The binder covered a mixed surface on a phosphoesterase from Bacillota: a largely hydrophobic patch of strand and loop residues, bordered by helices bearing both acidic and basic side chains.

Target sequence: MTDSHRSGPESQPPGVSQIIIGVIADTHIPTRARTVPTPVLETFARVNLVIHAGDLTELEVLDELSRLAPVVAVAGNMDSWEVRRKLGETRLLELEGFRIGVLHGHGGYGGVEARVLAAFPEAHCIVFGHTHAPYCERHGGVLLFNPGSPTDRRRQPRASYGLLHLGREIRGEIRYLDGGD

Starting binder, a 92-residue minibinder: MTEEEKEKKKVVKKLKKLHKDFKKSMKKHKKASSALLQLAKFLVILIEQVIFNAEDLSLKELKRFYKGFKENAKKFIKQFKKAEKKRKKKKQ

This is the structural model for those sequences.
């Protein structure tokens, strides 16, 4: 039995503003869509930070998002060498006592959940992408969060994006795009 | 040096000034809110990354980054001032 279960940081006093992080991945612009969908942009205009978990694939996506909030991004497997060089493939954030790992989740052996957990053993939350499938579950106290894709739903019924809410704990929320057919 | 290269250098100079001024504002308002200052550090880091990679970016990209960073910096400064005002009322 491992000590991978991790309680969140010390409770915050009442009245502290909740931080909201917009989470997006697998945008594949311009190959799958020309821009980030308008509902995503409208939501992200109200967040405190945006995380892009890779497969942009053009840096213009980050320019578009950066007008709304500060952006943290990693490269994915479909991103060019130039993009990977500029962004890197992993990032660890420390915000309000939480440790948030970010990686795309491509490569390696085994299931994606096991790989991302192994990459960030001390994280409270791990944000990843790659599968285009939304995922929001806790594994031994660690929140695993994949926003899905807002532009390339693959076999999912609807395209999606995400929010993380930082309060007493990190809570994930998957948002679906209507009429994505 | 081409005209485009001259214009890129001007934008990089503006980015460096924005970076310096924003960090100065963060220091001036260091007691406003721990959460706001932590979020502002991500903006500082992104500005630094764009400055560091400026030669690999087009003039159009640099101008768009600069405009976005300037707008976000203005939003943070308003939030810093609001948080200080709320803190002063609470102390009284």

The binder's second helix lay across the patch, which included target I19, L49, V72, L93 and L95, and reached target R85 and K86. Its third helix ran past target L62, D63, S66 and P70. All structures and binding outcomes here were computed, not measured. Each mutant was made from, and compared with, the parent, meaning the best design up to that point.

## Mutant 1: A35H

Binder A35, in the second helix, rested against target I19 and E96 and formed a backbone hydrogen bond to E96. The A35H variant was predicted to perform worse than the parent and was dropped. It could not be placed reliably on the target, perhaps because an imidazole ring was too bulky for a space occupied by a methyl group.

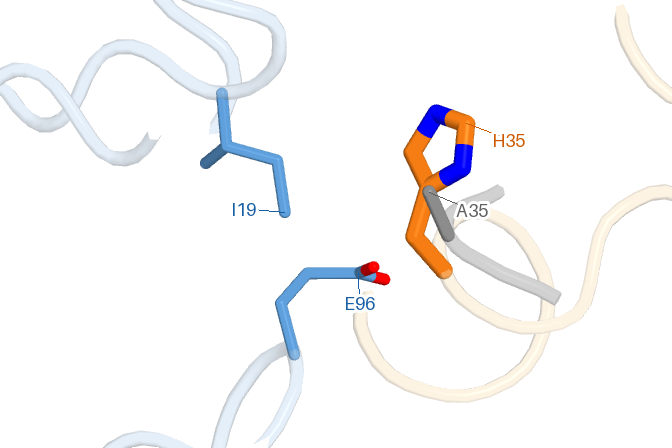
A35H beside target I19 and E96, with the old side chain in gray, the new one in orange and target residues in blue. These views use one predicted model apiece and draw its polar contacts as dashes; a bond that most other predictions lack is treated as absent in the text.

## Mutant 2: F76Y

Binder F76, in the third helix, lay against target P70. With F76Y, the binder was expected to bind less avidly than the parent, so F76 stayed. No dependable binding mode emerged. Aromatic rings stack well on proline, and tyrosine kept the ring, so the added hydroxyl may have been poorly accommodated.

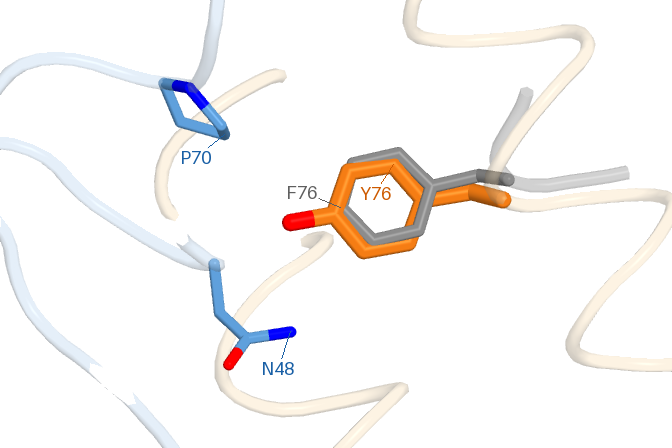
F76Y with target N48 and P70.

## Mutant 3: F65Y

Binder F65, also in the third helix, contacted target L62 and D63. Per the model, F65Y probably impaired recognition of the target, and it was not kept. The mutant's position on the target was uncertain, leaving no contacts to explain the cost of the hydroxyl.

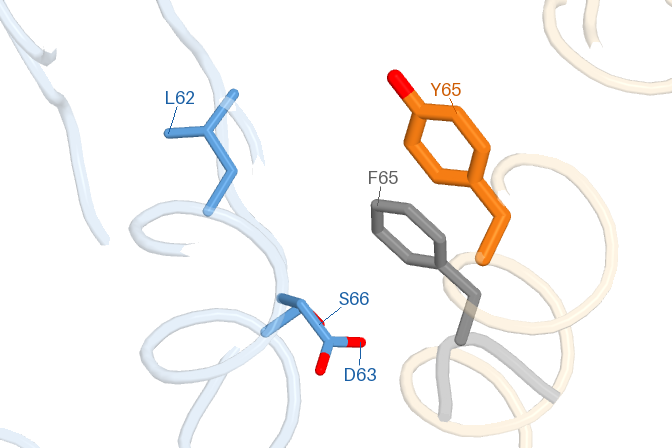
F65Y with target L62, D63 and S66.

## Mutant 4: L39R

Binder L39 sat in the hydrophobic patch, touching target I19, N48 and L95. Adding L39R was predicted to weaken binding, and the parent was retained. The complex was not modelled with confidence. A charged guanidinium group would probably have been costly to bury between the target's aliphatic side chains.

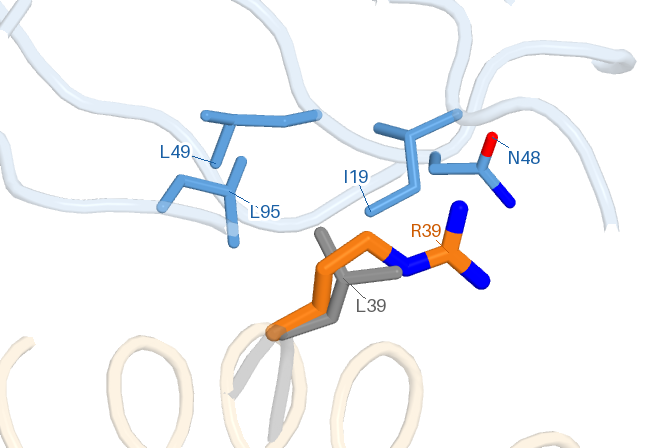
L39R laid onto the parent's pose, with target I19, N48, L49 and L95.

## Mutant 5: E61S

Binder E61, in the third helix, had no consistent contact with the target. The E61S variant performed better than the parent in the prediction and replaced it. S61 formed a hydrogen bond to target D63, and binder F69 came into contact with target S66. The mutation probably helped both by supplying a donor and by removing a negative charge near target E60 and D63.

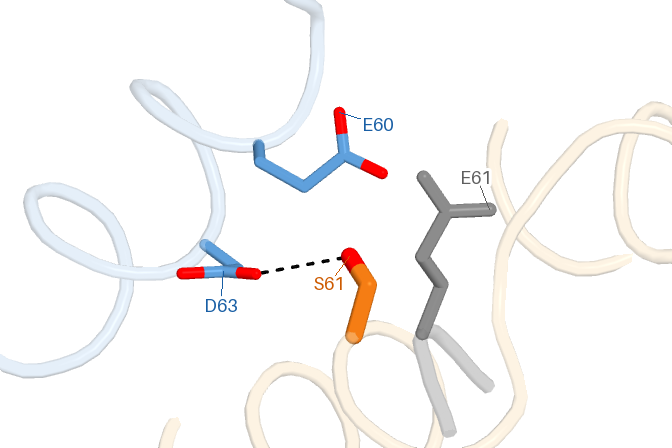
E61S with target E60 and D63.

## Mutant 6: F42H

Binder F42 lay in the middle of the patch, against target L49, V72 and L93. With F42H, the binder was expected to bind far less avidly than the parent, and the mutant was discarded. No reliable complex was obtained. The smaller, more polar imidazole was probably a poor substitute for a six-membered carbon ring among these aliphatic residues.

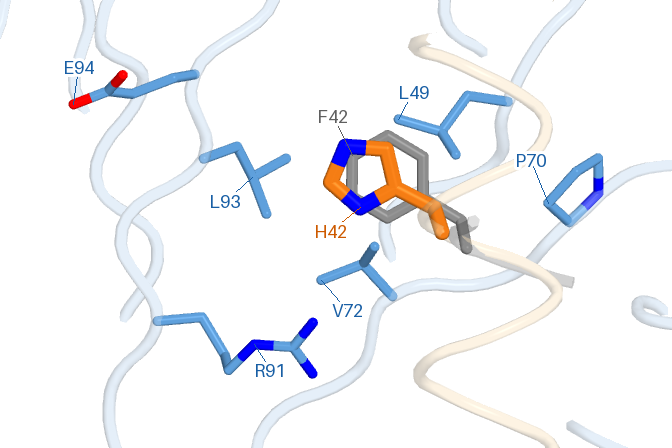
F42H with target L49, P70, V72, R91, L93 and E94.

## Mutant 7: F65A

In the current parent, binder F65 touched target L62, D63 and S66. Per the model, F65A probably impaired recognition severely, and it was set aside. The binder no longer had a well-defined position. Alanine was presumably too short to reach this target helix, although the earlier tyrosine result suggested that size alone was not enough.

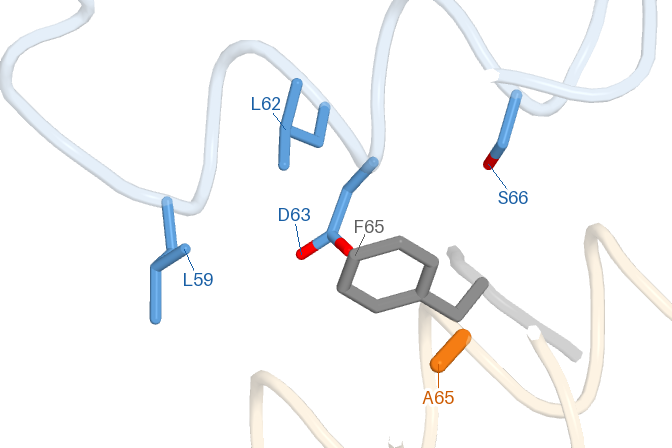
F65A with target L59, L62, D63 and S66.

## Mutant 8: F76Q

Binder F76 still rested on target P70. Adding F76Q was predicted to make binding much weaker, so phenylalanine was again retained. The mutant could not be positioned with confidence. Tyrosine and glutamine both added polarity and both fared worse, consistent with a preference for a nonpolar ring against the target's proline.

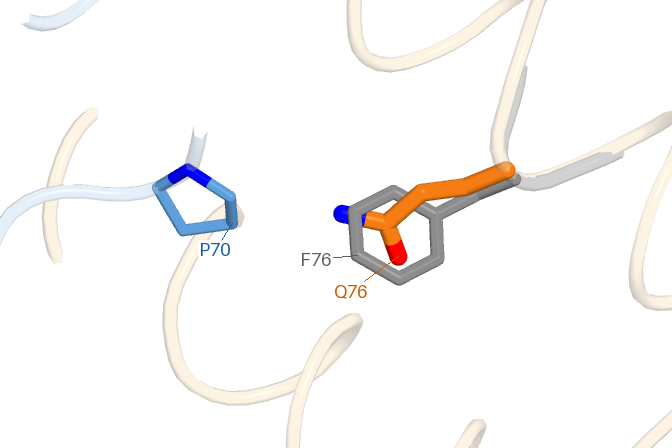
F76Q laid onto the parent's pose, with target P70.

## Mutant 9: L39V+F42L+L43F

Along the binder's second helix, L39 contacted target N48 and L95, F42 contacted target L49, V72 and L93, and L43 contacted target P70. The L39V+F42L+L43F variant was predicted to perform far worse than the parent and was not pursued. It yielded no trustworthy binding mode. All three positions remained hydrophobic, which suggested that shape mattered too, but the loss could not be assigned to any one mutation.

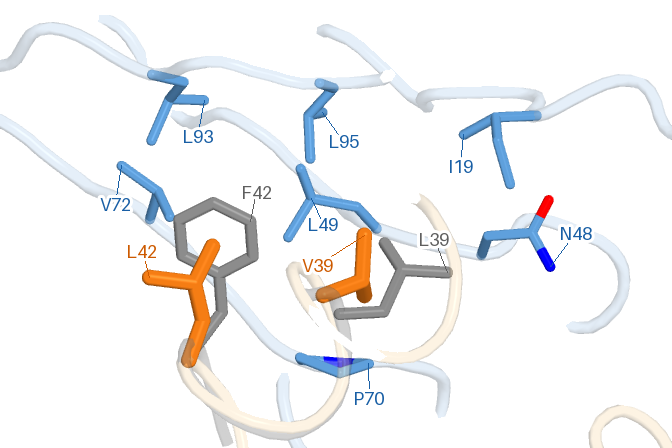
L39V and F42L with target I19, N48, L49, P70, V72, L93 and L95.

## Mutant 10: I45E

Binder I45, in the second helix, made no persistent contact with the target. With I45E, the binder was expected to bind far more avidly, and it became the parent. E45 formed a salt bridge with target R91, while binder F69 lost its contact with target S66. An acidic residue probably suited the surroundings of this arginine better than an unengaged hydrophobic side chain did.

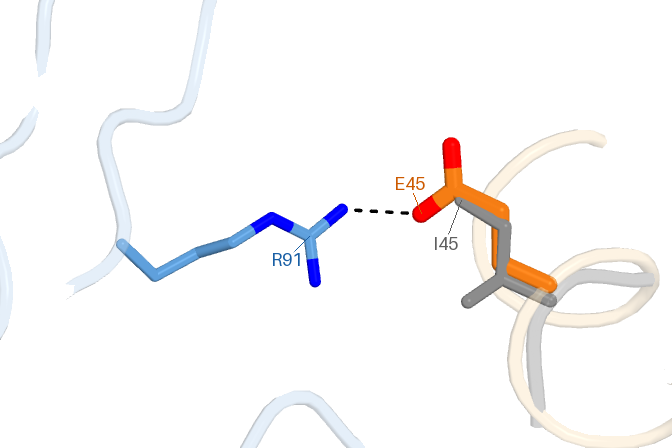
I45E with target R91.

## Mutant 11: F42Y

Binder F42 remained against target L49, V72 and L93. Per the model, F42Y probably left recognition intact, and the parent was unchanged. Y42 kept those contacts and added a hydrogen bond to the backbone of target E94. Elsewhere, binder L46 met target V71, binder D56 came near the like-charged target E82, and binder A35 lost its hydrogen bond to target E96. Unlike histidine, tyrosine preserved the six-membered ring, which probably explained why it was tolerated.

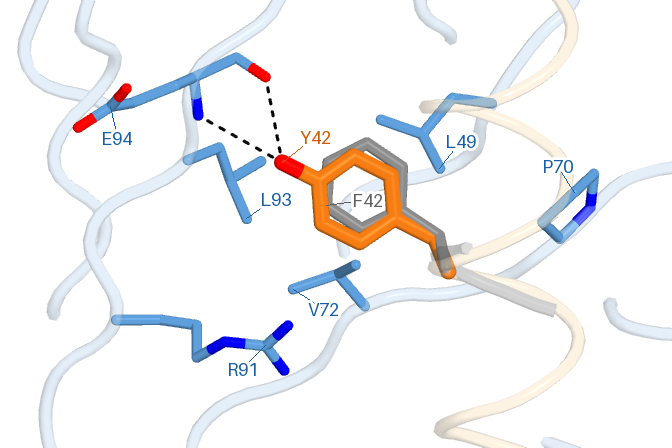
F42Y with target L49, P70, V72, R91, L93 and E94.

## Mutant 12: L46N

Binder L46, in the second helix, only grazed target S66 and V71. Adding L46N was predicted to tighten binding, and the mutation was carried forward. N46 formed a hydrogen bond to the backbone of target V71. Binder L39 regained contact with target I19, while binder L43 lost contact with target P70. An amide able to pair with accessible main chain probably offered more than a loosely fitted leucine.

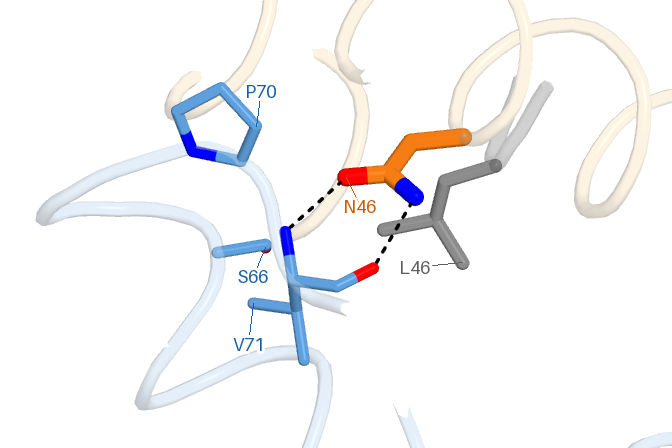
L46N with target S66, P70 and V71.

## Mutant 13: N53D+F65R+N72V

Binder N53, in the second helix, touched target K86. In the third helix, F65 contacted target L62, D63 and S66, and N72 formed a hydrogen bond to the backbone of target S66. The N53D+F65R+N72V variant was predicted to outperform the parent and took its place.

D53 stayed against target K86, a plausible charge match, though no salt bridge appeared. R65 still contacted target L62 and D63 and formed a salt bridge with the latter. V72 exchanged the hydrogen bond for contacts with target R67, L68, A69 and P70, and binder L43 returned to that proline. Arginine may have suited position 65 by combining reach with a positive charge, a pairing that tyrosine and alanine lacked. The individual contributions were not separated.

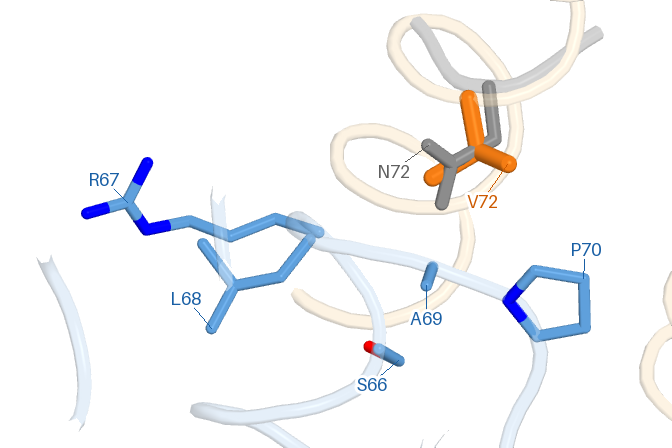
N72V with target S66, R67, L68, A69 and P70.

## Mutant 14: S34D

Binder S34, in the second helix, brushed target E96. With S34D, the binder was expected to bind about as avidly as the parent, which was kept. D34 made no lasting contact, and target E96 lost its hydrogen bonds to the backbone of binder A35 and to binder Q38, apart from the one made through its own backbone. These lost bonds apparently contributed little.

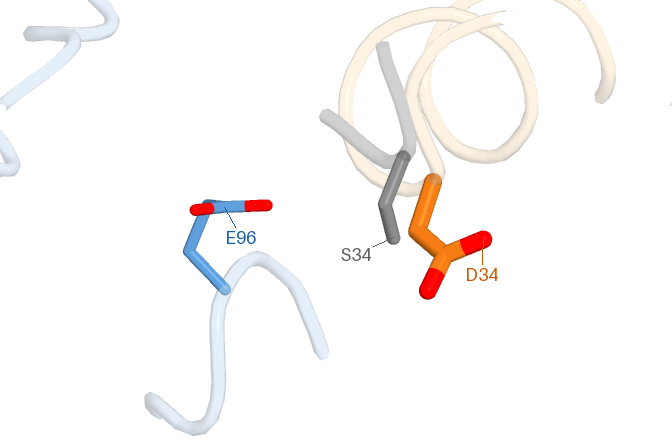
S34D with target E96.

## Mutant 15: S33A

Binder S33 lay in a loop and had no regular target contact. Per the model, S33A probably left recognition unchanged, and it was not adopted. A33 made only glancing contact with target V16, consistent with a peripheral position where the hydroxyl mattered little.

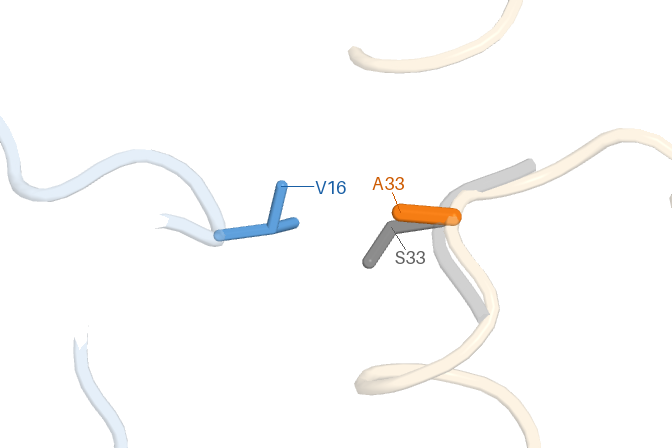
S33A with target V16.

## Mutant 16: Q38E+K60R+R64K

Binder Q38, in the second helix, contacted target L95 and E96 and formed hydrogen bonds to the latter's backbone and side chain. In the third helix, K60 had no stable contact and R64 touched target D63. Adding Q38E+K60R+R64K was predicted to make no real difference to binding, and the parent stood.

E38 kept the contact with target L95 and the backbone hydrogen bond, but lost the side-chain bond and placed a like charge near target E96. R60 remained unengaged, and K64 still touched target D63. Most contacts thus survived, although opposing effects could have cancelled.

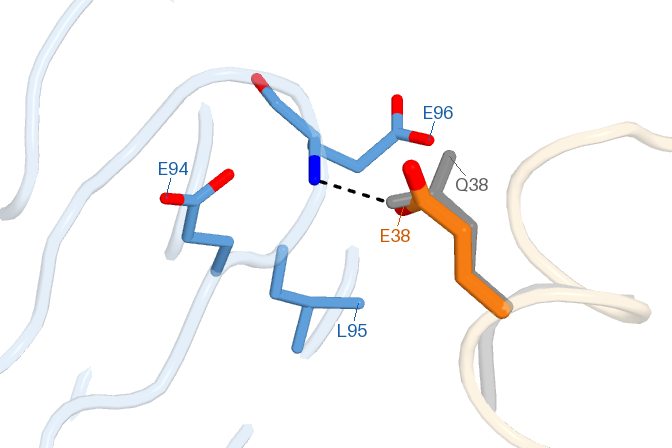
Q38E with target E94, L95 and E96.

## Mutant 17: E45D

Binder E45 formed the salt bridge with target R91. The E45D variant was predicted to perform on par with the parent, and glutamate was retained. The shorter D45 made no consistent contact with the target. The earlier gain from I45E therefore probably owed less to that particular salt bridge than to a negative charge near target R91, the removal of isoleucine, or both.

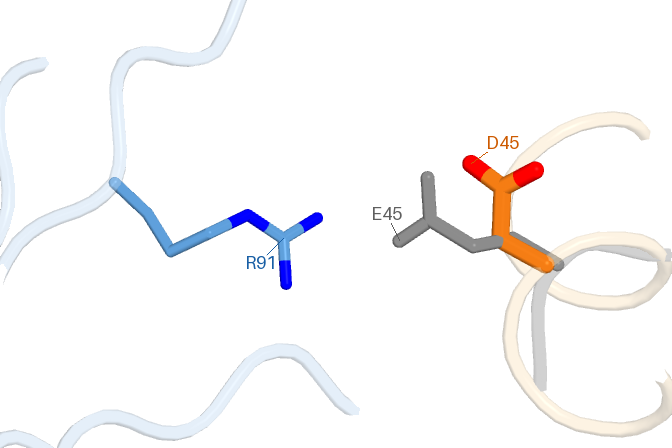
E45D with target R91.

## Final design and target preferences

The best design was mutant 13, which carried I45E+L46N+N53D+E61S+F65R+N72V relative to the start. It was predicted to bind far better than the starting binder, with a confidently modelled interface.

Final sequence: MTEEEKEKKKVVKKLKKLHKDFKKSMKKHKKASSALLQLAKFLVENIEQVIFDAEDLSLKSLKRRYKGFKEVAKKFIKQFKKAEKKRKKKKQ

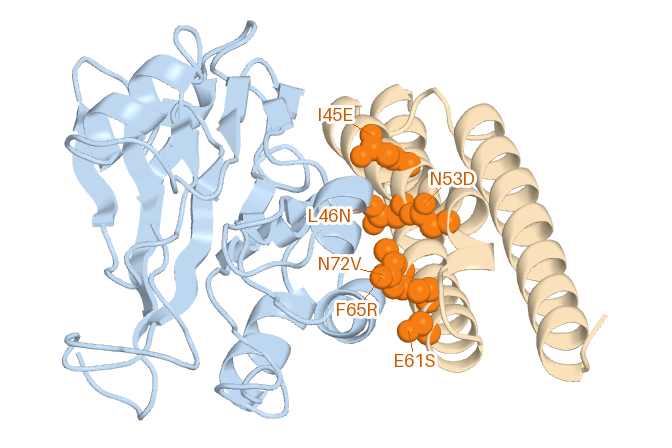
The final complex, with the target in pale blue, the binder in pale orange and side chains that differ from the start as orange spheres.

The predictions favored keeping the hydrophobic center intact. This meant a small residue at binder position 35, leucine at 39 against target I19 and L95, phenylalanine or tyrosine at 42 against target L49, V72 and L93, and phenylalanine at 76 against target P70.

Around that center, they favored side chains matched to the target's polar groups: an acid at binder position 45 near target R91, asparagine at 46 for the backbone of target V71, and serine at 61 for target D63. Binder D53, R65 and V72 were supported only as a set. The changes tested at binder positions 33, 34, 38, 60 and 64 offered no predicted gain.

The changes to avoid, by these predictions, were histidine at binder position 35 or 42, arginine at 39, tyrosine or alanine at 65, polar replacements at 76, and the combined reshaping of 39, 42 and 43.